# Substitutions in a minibinder against CcmA

The target was the bacterial cell shape determination protein CcmA: MKSESDLKIEKLLKKGVKIPNPESIEIGPEVDTNRISGDGVVIYSGCKIFGRSMLILQGSILGYEGPVTIESCQIGPHVELKGGFFRNAVFLKKSSMGSGANVREGTILEEESSGRPPRL

The starting minibinder was: DDKLFRLLEKAAKVMKKKGIKKAHEKIPVDGIEFEMNMKMGESYEDDDDDVPMAVNFNENFLEEVEDSFSDKEFKQFEKLFEKAIKKLQ

Computed backbone of the complex, before any changes:
């Protein structure tokens, strides 16, 4: 009765990934859990992870400030994606993206104002 | 297994030395054009060896590198990419 996502989450927990709310996250069917490090990785509530090219290296933290949806990204060591949507990207070691970041098709946006319009 | 990371790390160092914070490049490999958008992150303290950067690609590039690129195709991409980065102003 376990979904494929649930089985992958179980594997991640067993290898040391910290997932404070395992029932809240989703791991897509193409994601290879062998490509997600168990060393220092944290996946917070509501995160959704998709794509066979996904790679998450040690020390990286997803979703501390809000849910992250991520697809087909390669995440270097000690990267922090605080919230938002990311697709088809590489994040080099120690990169950080704010919780309001939006990635449009073929682009990456990181704004000091967290992607929100400053208009009142 | 990290050839792409190493290539992009080299590019980030070049961009930092040149003071370039964003770059857009199109790299043709065997008639297929791969589009890349690079944005430098905030500097990690005084460590010039760790230059944060995010790079976004046109759809399916990372999957094509994983699934379809031969070593020859990756070398071709690498050569053209390094040439493009060298020309950045």
């Amino acid at each position: 009765m376990k979904s494929e996502s649930d089985l992958k989450i179980e594997k991640l927990l067993k290898k040391g990934v910290k997932i404070p709310n395992p029932e809240s996250i989703e791991i897509g069917p193409e994601v290879d859990t062998n490509r997600i490090s168990g060393d220092g990785v944290v996946i917070y509530s509501g995160c959704k992870i998709f794509g066979r090219s996904m790679l998450i290296l040690q020390g990286s933290i997803l979703g501390y400030e809000g849910p992250v949806t991520i697809e087909s990204c390669q995440i270097g060591p000690h990267v922090e994606l605080k919230g938002g949507f990311f697709r088809n990207a590489v994040f080099l070691k120690k990169s950080s993206m704010g919780s309001g970041a939006n990635v449009r098709e073929g682009t990456i946006l990181e704004e000091e104002s967290s992607g929100r319009p400053p208009r009142l | 297994d990290d050839k792409l990371f190493r290539l992009l790390e080299k590019a980030a160092k070049v961009m930092k030395k040149k003071g370039i914070k964003k770059a857009h490049e199109k790299i043709p490999v065997d008639g297929i054009e791969f589009e890349m958008n690079m944005k430098m992150g905030e500097s990690y303290e005084d460590d010039d060896d760790d230059v944060p950067m995010a790079v976004n690609f046109n759809e399916n590039f990372l999957e094509e590198v994983e699934d379809s690129f031969s070593d020859k195709e990756f070398k071709q991409f690498e050569k053209l990419f390094e040439k493009a980065i060298k020309k950045l102003q």

All structures and binding outcomes here came from prediction, not measurement.

1. The V55F substitution compromised predicted affinity relative to the starting design, which remained the template. In the binder's third strand, V55 made a backbone hydrogen bond with target V90. Phenylalanine kept that bond and reached target L92, but binder L8 and M53 lost their packing against L92. The ring appeared to gain its contact at its neighbours' expense.

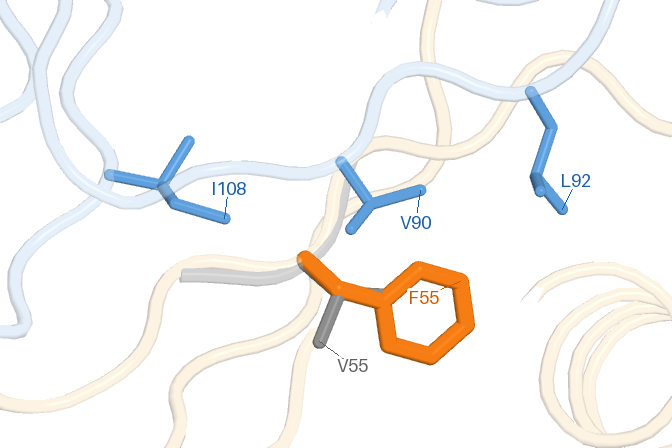
V55F is shown with the old side chain gray, the new one orange, and target V90, L92 and I108 blue. Here and below, any dashes link polar atoms that lie close in one sampled model; the text counts only contacts that most of the models share.

2. The expected effect of L8I with E66A was weaker binding. In the binder's first helix, isoleucine lay against target V90 and L92, as leucine had. In the second helix, alanine gave up a salt bridge to target R35 and a hydrogen bond to Q74, and only grazed S53. Losing those polar bonds was a plausible cost, although either substitution could have been responsible.

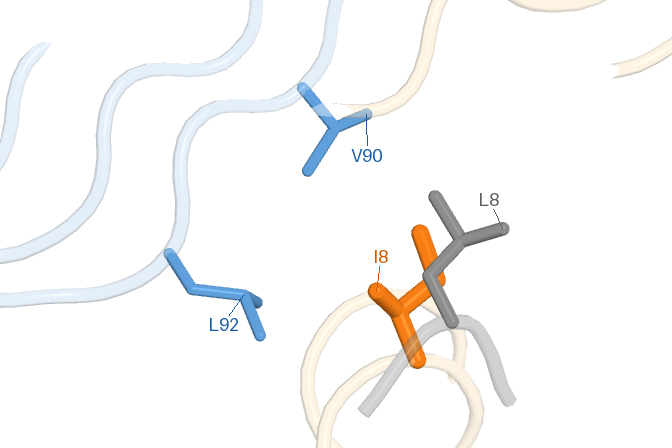
L8I is shown beside target V90 and L92.

3. With F5S and N56T in place, the binder was predicted to bind worse. F5, in the first helix, had covered a largely hydrophobic patch of target L55, L57, Q74, G76, V90 and L92; serine merely brushed L92. In the third strand, threonine exchanged asparagine's hydrogen bonds to the backbone of target R87 and N88 for packing against R104 and I108. Either loss could have mattered.

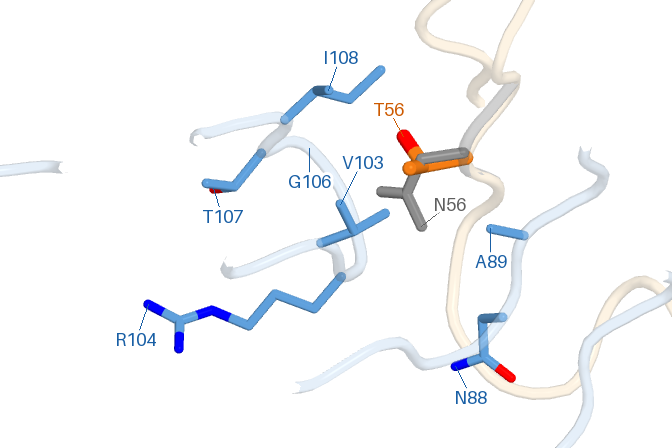
N56T is shown with target residues including N88, R104, T107 and I108.

4. Against the template, F5A with E59M was computed to be far worse. Alanine removed the ring that covered the hydrophobic patch. Methionine replaced a loop glutamate that had formed a salt bridge with target R87 while lying near the like-charged E105. The variant could not be placed reliably on the target, so its contacts were unknown.

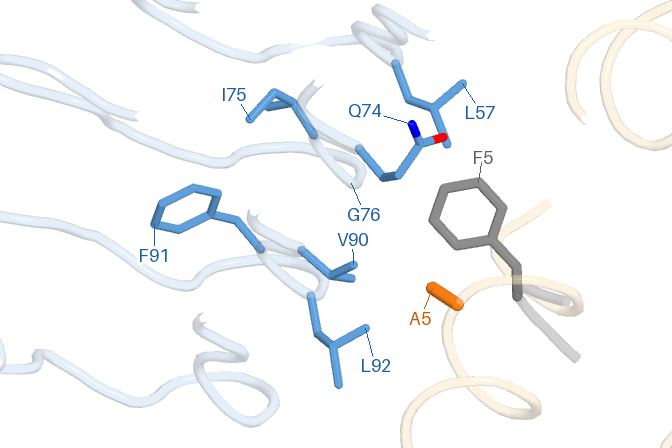
F5A is shown with target residues including L57, Q74, V90 and L92.

5. The predicted outcome of L8I alone was a loss of binding. Both side chains met target V90 and L92, and binder K39 gained contact with target I108, so the contacts did not explain the result. Isoleucine branches close to the backbone and may have suited the helix less well. The loss in trial 2 therefore could not be assigned to E66A.

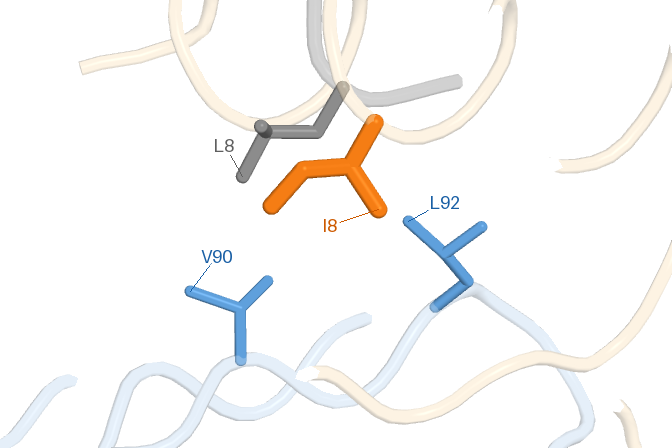
Target V90 and L92 are drawn around L8I.

6. The variant carrying V51I and A54R bound worse in the model. At binder loop position 51, both residues only skimmed the target. In the third strand, arginine kept alanine's contact with target F91 and added M97. Placing a long, charged side chain among these nonpolar residues may have outweighed the contacts gained, but it was not tested alone.

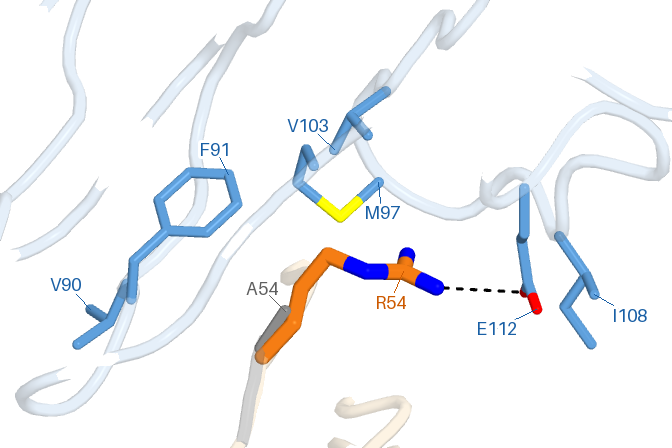
A54R is shown with target residues including F91, M97 and I108.

7. The L4G substitution severely compromised predicted affinity. L4, in the binder's first helix, had made only glancing contact with target Q74 and V90, yet the variant had no dependable binding arrangement. Glycine favors helices poorly, so the damage may have been to the helix that presented binder F5 and L8.

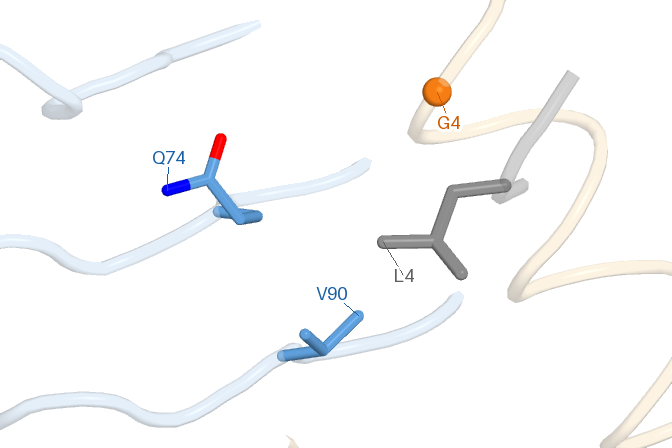
L4G is shown beside target Q74 and V90.

8. The expected effect of L4M with P52W was weaker binding. Methionine stayed at the fringe of the interface, like leucine. In the loop before the binder's third strand, tryptophan kept proline's contact with target S95 and added S96, while binder D50 stopped packing against target K93. Proline's rigidity may have helped shape this loop, though the pair left the cause open.

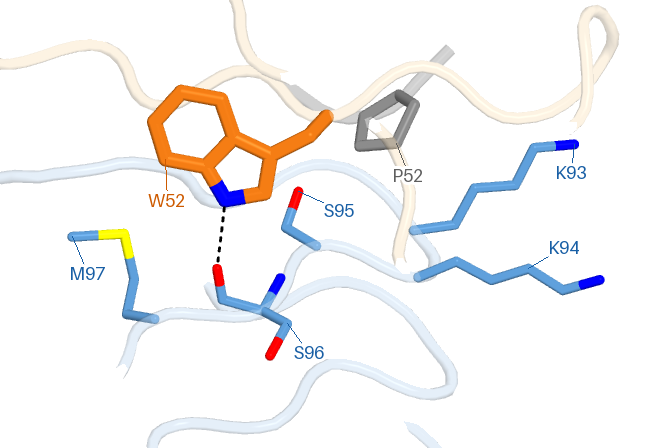
P52W is shown along target K93 through M97.

9. With E63S and D67W in its second helix, the binder was predicted to bind better, and this variant became the template. E63 had rested against target R52 and S53 and hydrogen-bonded to S72; serine scarcely reached S53. Tryptophan replaced the salt bridge between D67 and target R52 with packing against R52 and S53. A broad aromatic ring can lie favorably along an arginine, which may have repaid the lost polar bonds, but the gain belonged to the pair.

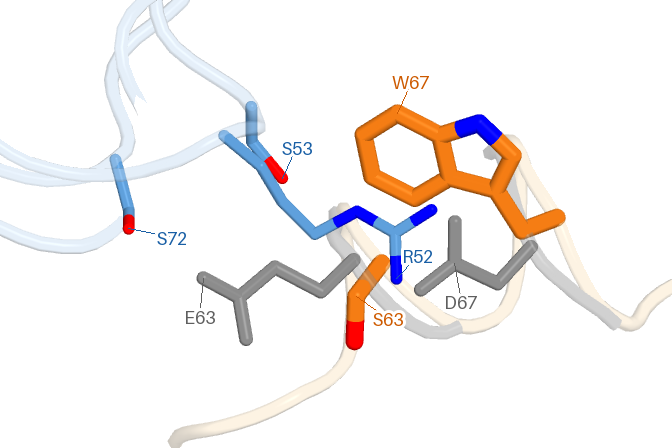
E63S and D67W are shown with target R52, S53 and S72.

10. Against the new template, W67G was computed to be worse. Glycine made no lasting contact where tryptophan had met target R52 and S53. This supported a contribution from the ring, although glycine could also have loosened the helix. Binder W67 was retained.

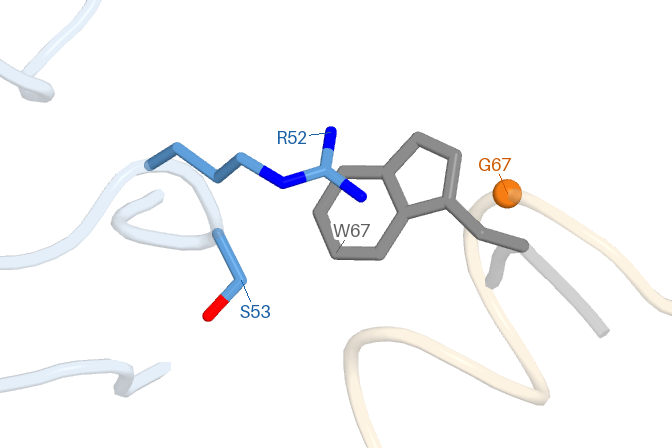
W67G is shown beside target R52 and S53.

11. The predicted outcome of E59M with E66Q was a large loss of binding, with no trustworthy placement on the target. Neutral glutamine could not preserve the salt bridge from binder E66 to target R35. Methionine removed a negative charge near target E105, which might have seemed helpful. Both variants containing E59M had now fared very poorly, casting suspicion on it without isolating it.

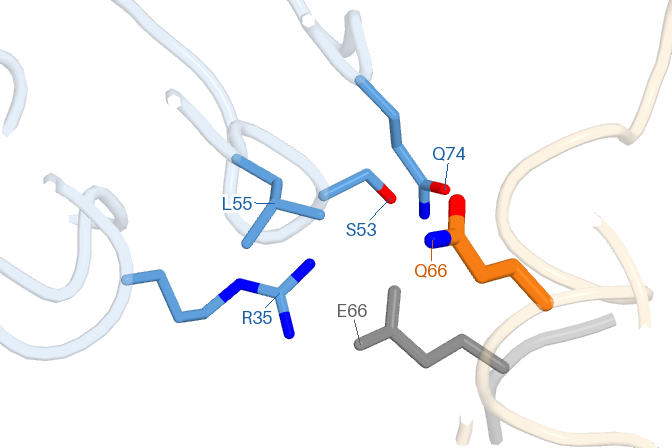
E66Q is shown near target R35, S53, L55 and Q74, with the variant laid onto the template's pose.

12. The G41L variant bound better in the model and became the template. The glycine, in a binder loop, had made no consistent contact with the target. Leucine reached target S95, M97 and E110, probably extending the interface by covering methionine and the nonpolar parts of its neighbours. Elsewhere, binder N56 lost contact with target V103, and binder E59 no longer lay close to the like charge of target E105.

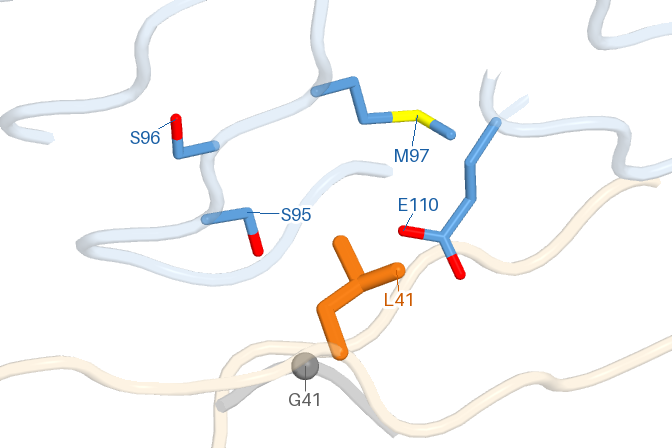
G41L is shown with target S95, S96, M97 and E110.

13. The D49I substitution left predicted affinity about the same and was not carried forward. The loop aspartate had only grazed target K93, and isoleucine found no regular partner. Neither side chain appeared to contribute much at this peripheral position.

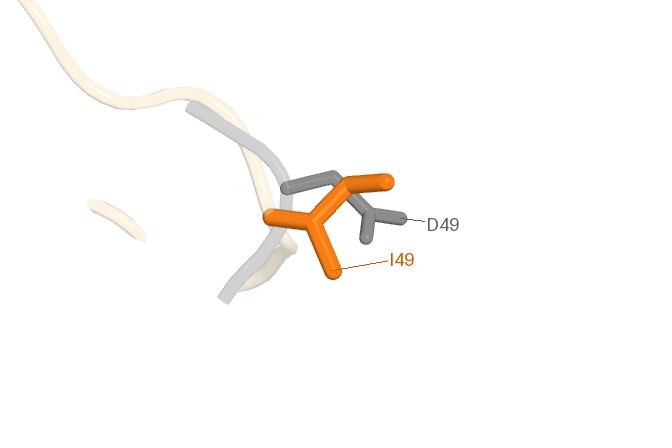
D49I is shown with no target residue near enough to be drawn.

14. The expected effect of F57V was much weaker binding. In the third strand, valine kept the backbone hydrogen bond to target N88 but leaned on that residue, whereas phenylalanine had covered A89 and V90. The binder shifted, and despite some new contacts, its K39 lost packing against target I108 and E110. The large ring probably helped seat the strand in a way that backbone pairing alone could not.

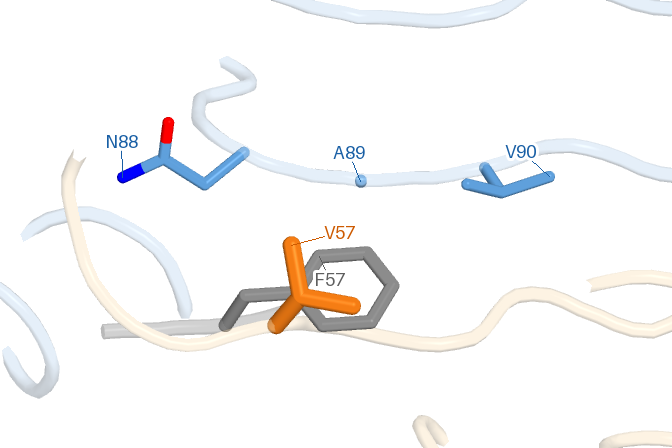
F57V is shown with target N88, A89 and V90.

15. With L8F in place, the binder was predicted to bind about as well, and the template kept leucine. Both residues lay against target V90 and L92, while binder K39 lost its salt bridge to target E110 and other contacts formed. Tolerance of phenylalanine suggested that isoleucine's drawback at this position had been its shape.

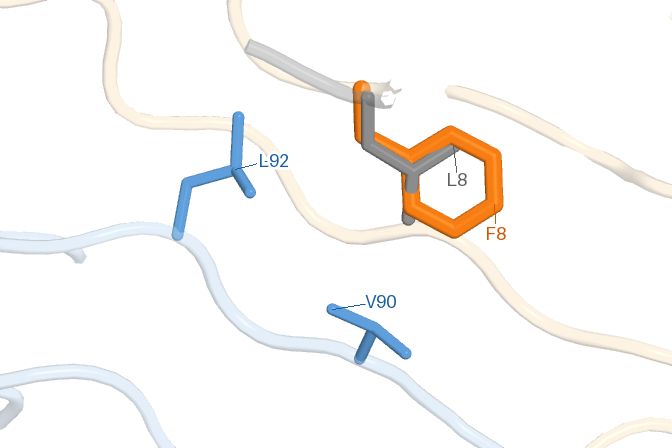
L8F is shown beside target V90 and L92.

16. Against the template, A12D with L41Y was computed to be far worse, and no reliable complex emerged. Aspartate put a charge in the first helix where alanine had lightly touched the hydrophobic target L92. Tyrosine may have been too bulky for leucine's place against target S95, M97 and E110. The two possible costs could not be separated.

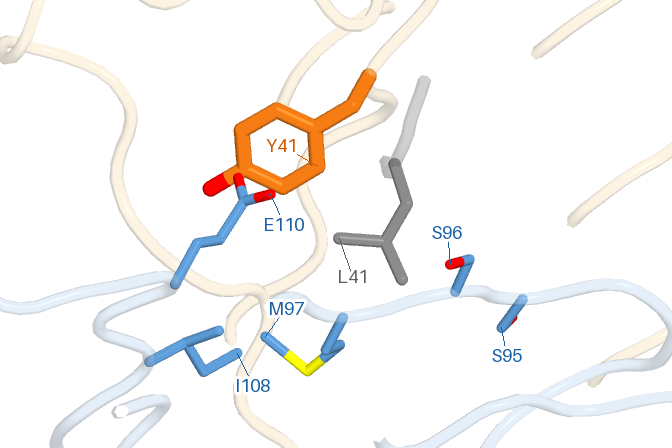
L41Y is shown near target S95, M97, I108 and E110, with the variant laid onto the template's pose.

17. The predicted outcome of N56E was a large loss of binding. In this template, binder N56 hydrogen-bonded to the backbone of target R104, G106 and T107. Glutamate made only faint contact with target R87, N88 and A89, and the binder moved. Asparagine's amide can donate hydrogen bonds, whereas glutamate's carboxylate cannot, and nearby target E105 may also have repelled the new charge.

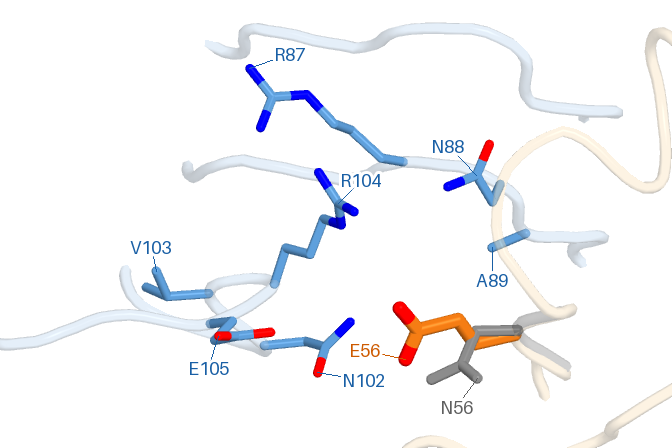
N56E is shown with target residues including R87, N88, R104 and E105.

The best design by prediction carried G41L, E63S and D67W: DDKLFRLLEKAAKVMKKKGIKKAHEKIPVDGIEFEMNMKMLESYEDDDDDVPMAVNFNENFLSEVEWSFSDKEFKQFEKLFEKAIKKLQ

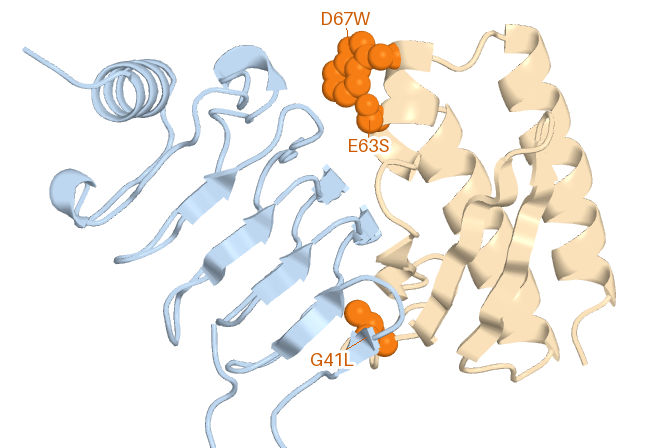
The final complex is shown with the target pale blue, the binder pale orange, and the side chains changed by G41L, E63S and D67W as orange spheres.

The predictions favored a binder whose M53, V55 and F57 paired through the backbone with target L92, V90 and N88. Nonpolar side chains flanked this pairing: a large ring at binder position 57, leucine or phenylalanine at 8, and probably the ring of F5. They also favored leucine at 41 against target M97, and tryptophan at 67, accompanied by serine at 63, against target R52. Among the binder's polar residues, the neutral amide of N56 had the clearest support. Salt bridges from binder K39, D50 and E66 to target E110, K94 and R35, respectively, were present, though their individual worth was not established.

The predictions argued against glycine at binder helix positions 4 and 67, isoleucine at 8, phenylalanine at 55, glutamate at 56 and valine at 57. Less certainly, because the evidence came from paired substitutions, they discouraged charges at 12 and 54 and the replacement of P52 or E59.